Engineer: How does a binder cover a greasy helical surface while accommodating the charged side chains around it? That is the problem posed by this HTH arsR-type domain-containing protein from Candidatus Woesearchaeota.

Target: MRCKIKGVVHKKIHSNYKKYINKLIFLNIMPEQLSSFRIVFGNTPTVKVLDFLLEHREFDYSLTEIARNADVGWSTLYQFWPGFVKLGLVKKTRNIGRATLYKLDEKNSLVKGLIELDRKVSEVMVEKELSKRSFVKVKH

Starting minibinder: MPDFSEEDKELLIILFEFSRRLQEAIRQVRREIKKNPGSKALREVERVLKDLKKQIDKIIEKILNQ

Folding the sequences together gives this model.
């Protein structure tokens, strides 16, 4: 749980937009719940897992940790995980005891595209929220 | 269609889901661009979505034509 903030060195621009969105949530300007990635793509198990991994790119995780943190059932995760491996979206990093750890494979062109998309969608969401707040001030 | 491995069938299910969602997202972004045609951020989202869809569809084609 601790690594959410530390996992975004290469994502300084993405981290800045996430920080800005979180600030809006703290001021009760924007509803807390969904990342910009999940708002665009929906809330299916595959999207929830990708969103978690995109948010925590600096660290590797076991499948148990991924399922728990992405709020996805074990059997559902096991069903699609081999596809993620075969697509090259994720890679094994190490074993700790009986657990195999994984992370996004940032050398993969699909992963690079997902990272860029997440950043660009976040920019749009921030732009939209600021426009809404301007309209609310005028409309009163 | 009869000769795909079980792994390739599972992979195609994931890829078709992503391709469909990308297409819907592209349509949505285009509608938002009509409302705000000066938004660079919206046009960049459209570009990245189209690039991702192209990559996904290429992988689908590769599997289907094996």
């Amino acid at each position: 749980m601790r690594c959410k903030i530390k996992g975004v060195v290469h994502k300084k621009i993405h981290s800045n937009y996430k920080k800005y969105i979180n600030k809006l949530i703290f001021l009760n300007i924007m509803p807390e719940q969904l990342s910009s990635f999940r708002i665009v793509f929906g809330n299916t198990p595959t999207v929830k897992v990708l969103d978690f991994l995109l948010e925590h790119r600096e660290f590797d995780y076991s499948l148990t940790e991924i399922a728990r943190n992405a709020d996805v059932g074990w059997s559902t995760l096991y069903q699609f995980w081999p596809g993620f491996v075969k697509l090259g979206l994720v890679k094994k990093t190490r074993n700790i005891g009986r657990a195999t750890l994984y992370k996004l494979d940032e050398k993969n062109s699909l992963v690079k595209g997902l990272i860029e998309l997440d950043r660009k969608v976040s920019e749009v969401m921030v732009e939209k929220e600021l426009s809404k707040r301007s309209f609310v001030k005028v409309k009163h | 269609m009869p000769d795909f491995s079980e792994e390739d069938k599972e992979l195609l299910i994931i890829l078709f889901e992503f391709s469909r969602r990308l297409q819907e997202a592209i349509r949505q972004v285009r509608r938002e661009i009509k409302k705000n045609p000066g938004s660079k951020a919206l046009r960049e989202v459209e570009r990245v979505l189209k690039d991702l869809k192209k990559q996904i569809d290429k992988i689908i084609e590769k599997i289907l034509n094996q």

Analyst: The binder lays two helices across the site's leucines, valines and phenylalanines. Every complex here is modelled, and every binding outcome is a prediction from those models, not a measurement.

Engineer: The first mutant changes the binder by p.Asp8Lys, p.Glu17Leu, p.Phe18Ala and p.Ala25Glu. What happens?

Analyst: Asp8 forms a salt bridge with target Lys86 and Phe18 rests on target Leu50, while Glu17 and Ala25 graze target Thr44 and Val40. The mutant is predicted to bind much more weakly, with no reliable pose. Charge reversal and the missing ring are plausible causes, but their effects can't be separated.

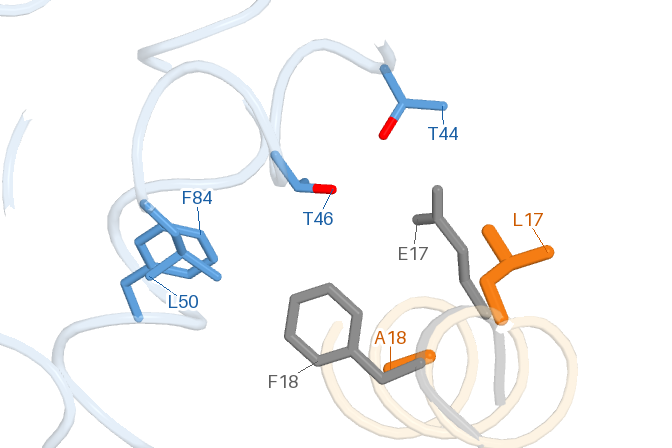
Binder p.Phe18Ala and p.Glu17Leu on the earlier pose near target Thr44 and Leu50, with old side chains gray, new ones orange and target residues blue. Throughout, dashed lines are the polar contacts of just the one model drawn; the discussion ignores those that don't recur across predictions.

Engineer: What about p.Leu11Ala, where the leucine touches target Gly83, Lys86 and Leu87?

Analyst: Predicted binding is much tighter, making this the running best. Ala11 still meets target Lys86 and Leu87, and binder Ile14 gains target Gly83 and Leu87, though binder Ile59 loses the latter. The smaller side chain probably lets the first helix settle better.

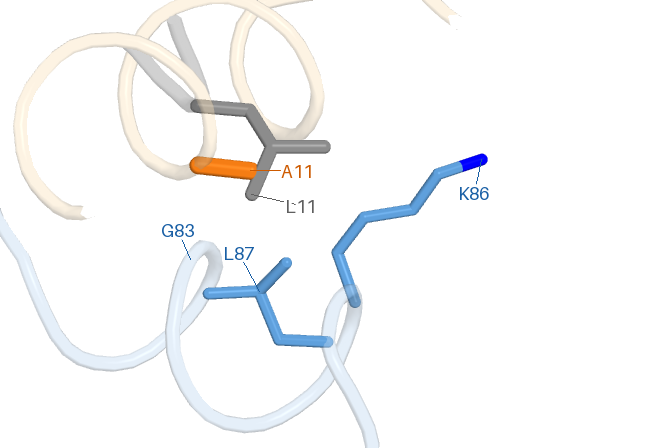
Binder p.Leu11Ala beside target Gly83, Lys86 and Leu87.

Engineer: On that background, how do p.Glu7Ala, p.Val48Ala and p.Leu52Glu fare?

Analyst: Glu7 touches target Lys86, Val48 meets target Glu116 and Leu117, and Leu52 covers target Gly113, Leu114 and Leu117. This mutant is expected to bind far more weakly, and its placement is uncertain. Burying a carboxylate among leucines is probably costly, and the alanines may give up useful packing.

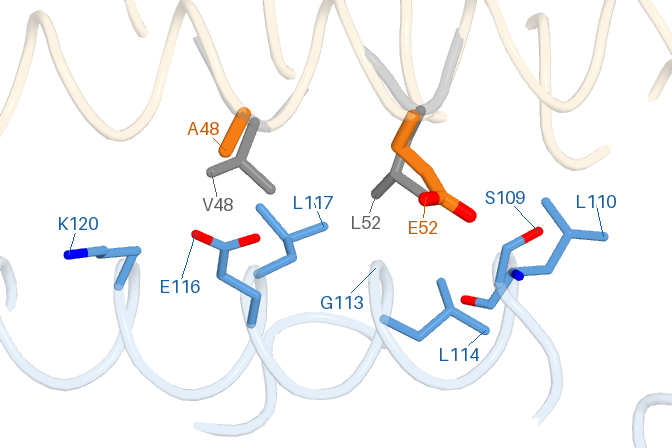
Binder p.Leu52Glu and p.Val48Ala on the earlier pose, near target Gly113, Glu116 and Leu117.

Engineer: And p.Leu22Gly, p.Leu49Phe and p.Leu52Phe?

Analyst: Leu22 lies against target Phe41, and Leu49 joins Leu52 on target Leu117. The prediction is much weaker binding. Gly22 loses contact, although both new rings reach target Phe41 and Phe49 adds target Val40 and Val121. Glycine may loosen the first helix, and the rings may crowd each other.

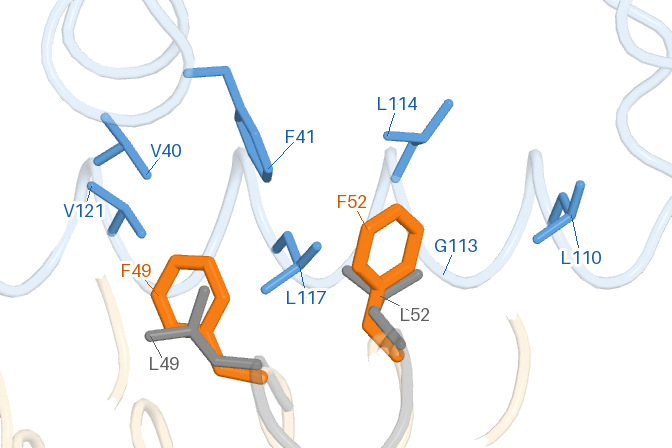
Binder p.Leu52Phe and p.Leu49Phe with target Val40, Phe41, Leu117 and Val121.

Engineer: Binder Ser39, in the loop, only brushes target Glu127. What does p.Ser39His do?

Analyst: It is predicted to bind about as tightly, and isn't carried forward. Histidine also just skims that glutamate, suggesting this position contributes little.

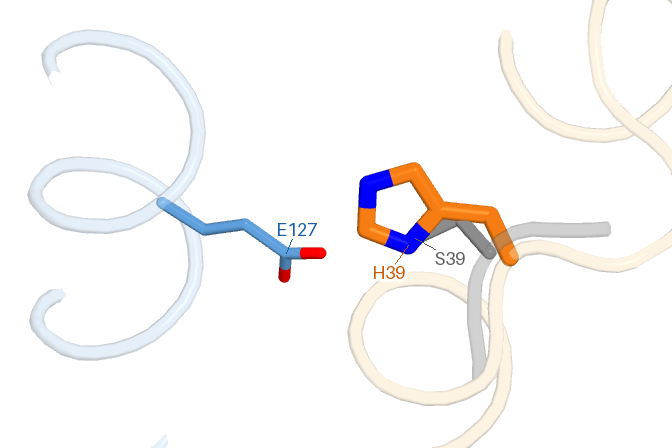
Binder p.Ser39His near target Glu127.

Engineer: Next come p.Asp8Asn, p.Phe18Tyr, p.Leu42Phe and p.Glu44Lys.

Analyst: Asp8 pairs with target Lys86, Phe18 contacts target Phe41 and Leu50, Leu42 meets target Val124, and Glu44 leans on target Lys120. Binding is computed to be far weaker. The pose shifts, Tyr18 moves to target His14 and Tyr17, and the other swapped residues lose steady contact. Removing acids near lysines and adding a hydroxyl to a greasy patch could both contribute.

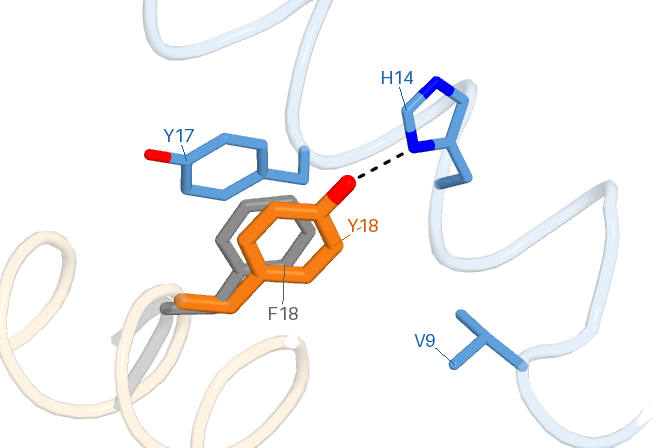
Binder p.Phe18Tyr near target His14 and Tyr17, with the old binder laid onto the new pose.

Engineer: What of p.Glu7Leu, p.Glu44Leu and p.Gln55Leu?

Analyst: The glutamates touch target Lys86 and Lys120, while Gln55 hydrogen-bonds to target Ser109 and the backbone of target Leu110. This mutant is predicted to bind much more weakly. In a shifted pose, Leu7 adds target Pro82, Leu44 disengages, and Leu55 keeps its neighbors without the hydrogen bonds. Losing negative charge beside the lysines may be the cost.

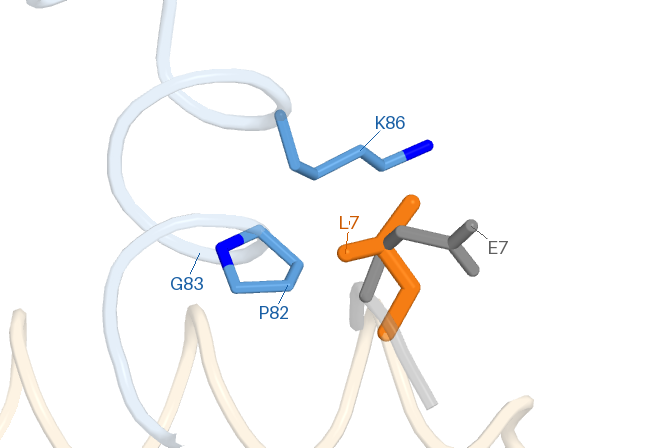
Binder p.Glu7Leu beside target Pro82, Gly83 and Lys86.

Engineer: How about p.Leu52Phe alone, replacing the leucine over target Gly113, Leu114 and Leu117?

Analyst: It is predicted to bind more weakly. The ring keeps those partners and adds target Phe41 and Leu110, while binder Glu44 leaves target Lys120. Touching more residues needn't mean fitting better, and the ring may be too bulky here.

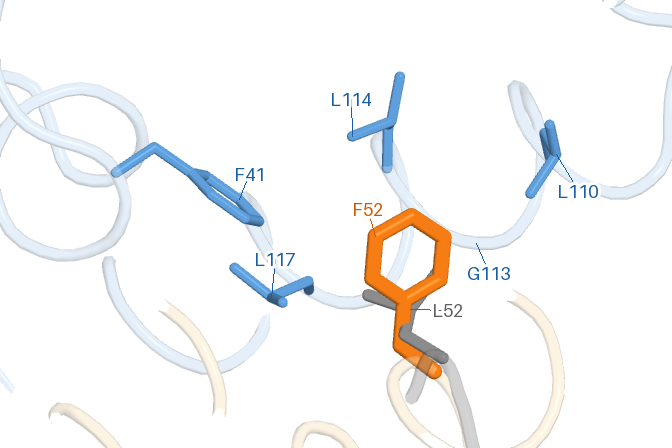
Binder p.Leu52Phe among target Phe41, Leu110, Gly113, Leu114 and Leu117.

Engineer: Binder Ile14 sits on target Gly83, Phe84 and Leu87. What follows from p.Ile14Val?

Analyst: Much weaker predicted binding. Valine retains target Phe84 and Leu87 but no longer reaches the glycine. Isoleucine's extra carbon probably fills the hollow left by glycine's lack of a side chain.

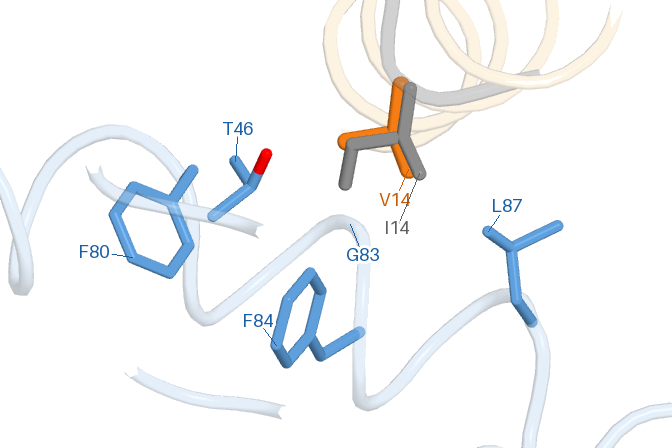
Binder p.Ile14Val facing target Gly83, Phe84 and Leu87.

Engineer: Then p.Asp8Gln, p.Ala11Trp, p.Ala41Leu and p.Glu44Tyr?

Analyst: Asp8 bridges to target Lys86, Ala11 touches that lysine and target Leu87, and Ala41 and Glu44 meet target Val124 and Lys120. The mutant is expected to bind far more weakly, and no convincing arrangement emerges. Tryptophan is a reasonable suspect where even leucine seems too large, though it isn't tested alone.

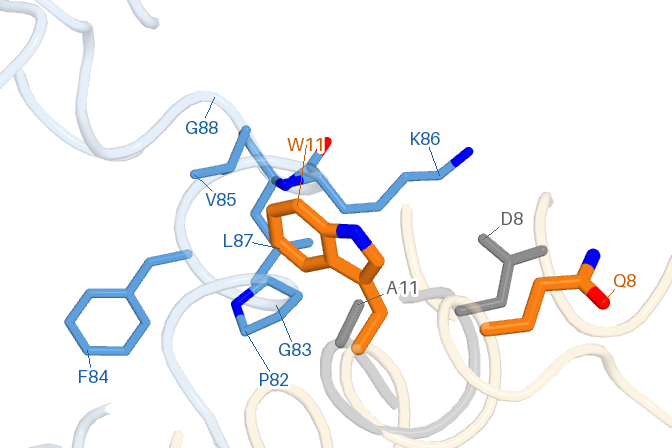
Binder p.Ala11Trp and p.Asp8Gln on the earlier pose, near target Gly83, Lys86 and Leu87.

Engineer: What happens with p.Glu10Phe, p.Ile14Ala, p.Leu42Ala and p.Val48Ile?

Analyst: In order, the old residues contact the target at Gln79, the Gly83 patch, Val124, and Glu116 with Leu117. Modelled binding is much weaker. Phe10 keeps its partner and Ile48 adds target Lys120, but Ala42 hardly reaches, and binder Ala14 and Ala11 lose their hold. That fits a need for reach at position 14, without singling it out.

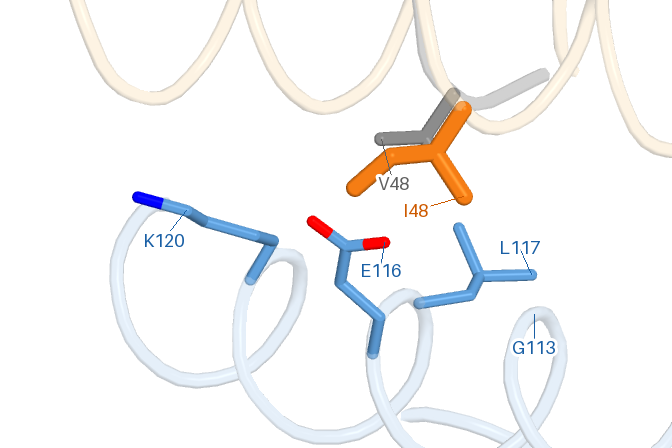
Binder p.Val48Ile beside target Glu116, Leu117 and Lys120.

Engineer: And p.Ile56Gln, where the isoleucine only grazes target Leu110?

Analyst: It is predicted to bind far more weakly, with no dependable pose. So light a contact doesn't explain that. Perhaps the isoleucine supports the binder's own hydrophobic core.

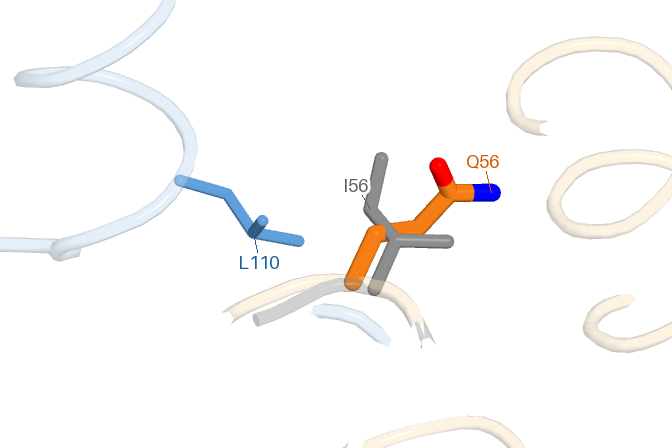
Binder p.Ile56Gln on the earlier pose, next to target Leu110.

Engineer: How do p.Arg47Gln, p.Leu49Gly and p.Leu52Ile compare?

Analyst: Arg47 forms a salt bridge with target Glu116, and both leucines touch target Leu117. Predicted binding is essentially unchanged, so the running best stays. The bridge disappears and Gly49 scarcely makes contact, while Ile52 keeps all of leucine's partners. The bridge and the bulk at 49 appear dispensable in this combination.

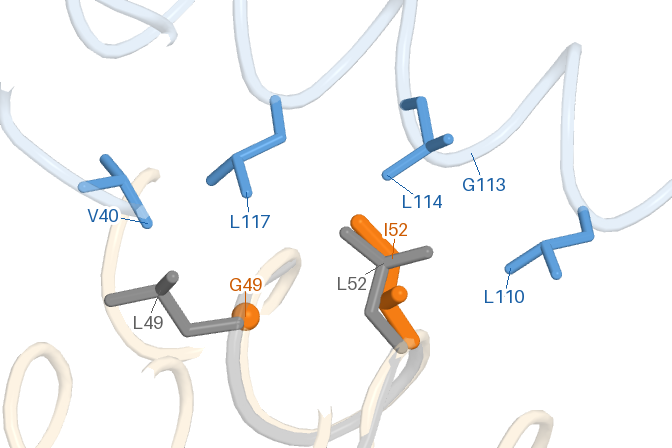
Binder p.Leu52Ile and p.Leu49Gly with target Gly113, Leu114 and Leu117.

Engineer: What about p.Ala11Gln, p.Ala41Leu and p.Ile59Val?

Analyst: Ala11 sits against target Lys86 and Leu87, Ala41 against target Val124, and Ile59 against target Leu110. This one is computed to bind much more weakly. Gln11 keeps its neighbors and Leu41 adds target Glu123 and Glu127, but Val59 merely brushes target Leu87. Renewed bulk at 11 or lost reach at 59 may be responsible.

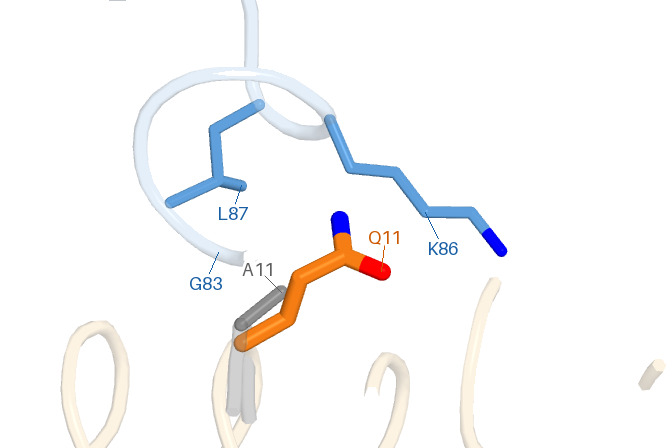
Binder p.Ala11Gln beside target Gly83, Lys86 and Leu87.

Engineer: And p.Arg21Ala, p.Asn36Asp and p.Gln55Leu?

Analyst: Arg21 rests on target Phe41 and hydrogen-bonds to its backbone, Asn36 in the loop has no steady partner, and Gln55 bonds to target Ser109 and Leu110. The mutant is predicted to bind more tightly and becomes the running best. Ala21 and Leu55 keep the packing without the hydrogen bonds, and Asp36 stays free. Burying fewer polar groups may help, but the contacts don't settle which swap matters.

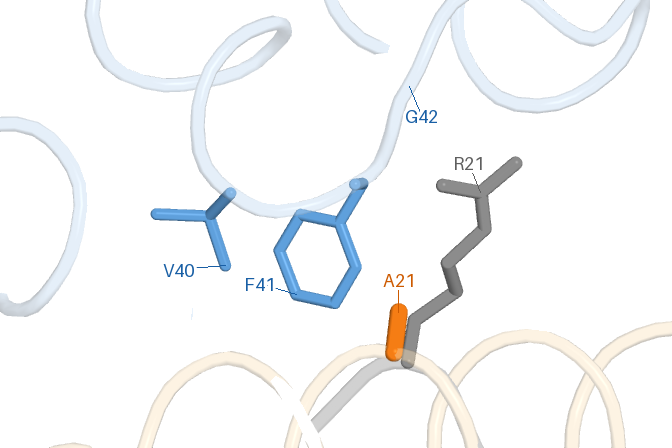
Binder p.Arg21Ala near target Val40, Phe41 and Gly42.

Engineer: From there, what do p.Ala25Phe, p.Val29Thr, p.Ala41Leu and p.Leu49Ala do?

Analyst: Ala25 skims target Val40, Val29 has no steady partner, Ala41 now just grazes target Val124 and Glu127, and Leu49 touches target Leu117. Tighter binding is predicted, so these swaps are kept. Phe25 spans target Val40 and Val121, Leu41 lies along target Glu123, Val124 and Glu127, Ala49 retains its contact, and Thr29 stays clear. Fuller coverage probably helps, though Leu41 also appears in mutants predicted to bind much more weakly.

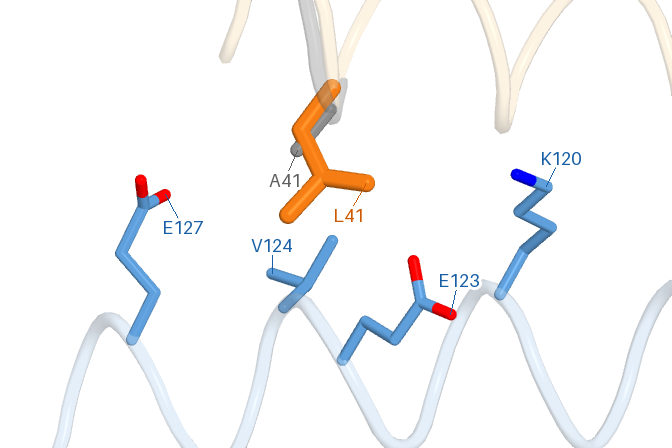
Binder p.Ala41Leu alongside target Glu123, Val124 and Glu127.

Engineer: Which design is best overall?

Analyst: That one, predicted to bind much more tightly than the start, with a confidently modelled interface. It carries p.Leu11Ala, p.Arg21Ala, p.Ala25Phe, p.Val29Thr, p.Asn36Asp, p.Ala41Leu, p.Leu49Ala and p.Gln55Leu.

Final minibinder: MPDFSEEDKEALIILFEFSRALQEFIRQTRREIKKDPGSKLLREVERVAKDLKKLIDKIIEKILNQ

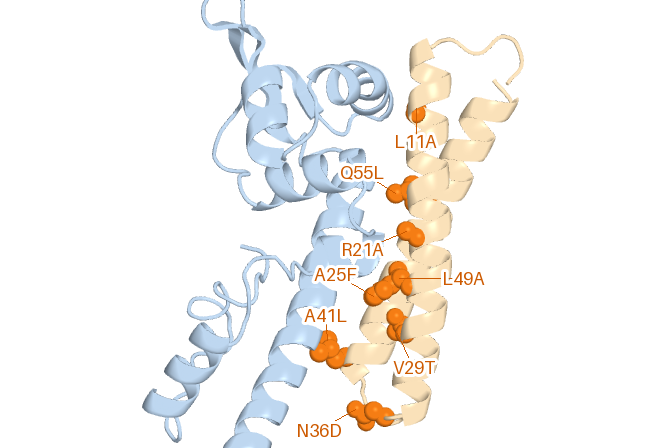
The final complex, with the target pale blue, the binder pale orange and side chains that differ from the start as orange spheres.

Engineer: So what does this target want from a binder?

Analyst: Single swaps give the clearest guidance. The predictions favor a small alanine at binder position 11 and isoleucine's reach at 14, together covering target Gly83 and Leu87. They prefer leucine to phenylalanine at 52, over target Gly113, and nonpolar isoleucine to glutamine at 56.

Combined swaps more tentatively favor phenylalanines at binder positions 18 and 25, leucines at 22, 41 and 42, and acids at 7, 8 and 44 facing target Lys86 and Lys120. Positions 21 and 49 can be small, and 55 can do without its hydrogen bonds. The predictions argue against bulk at 11, shortening 14, a ring or charge at 52, and positive charge opposite the target's lysines.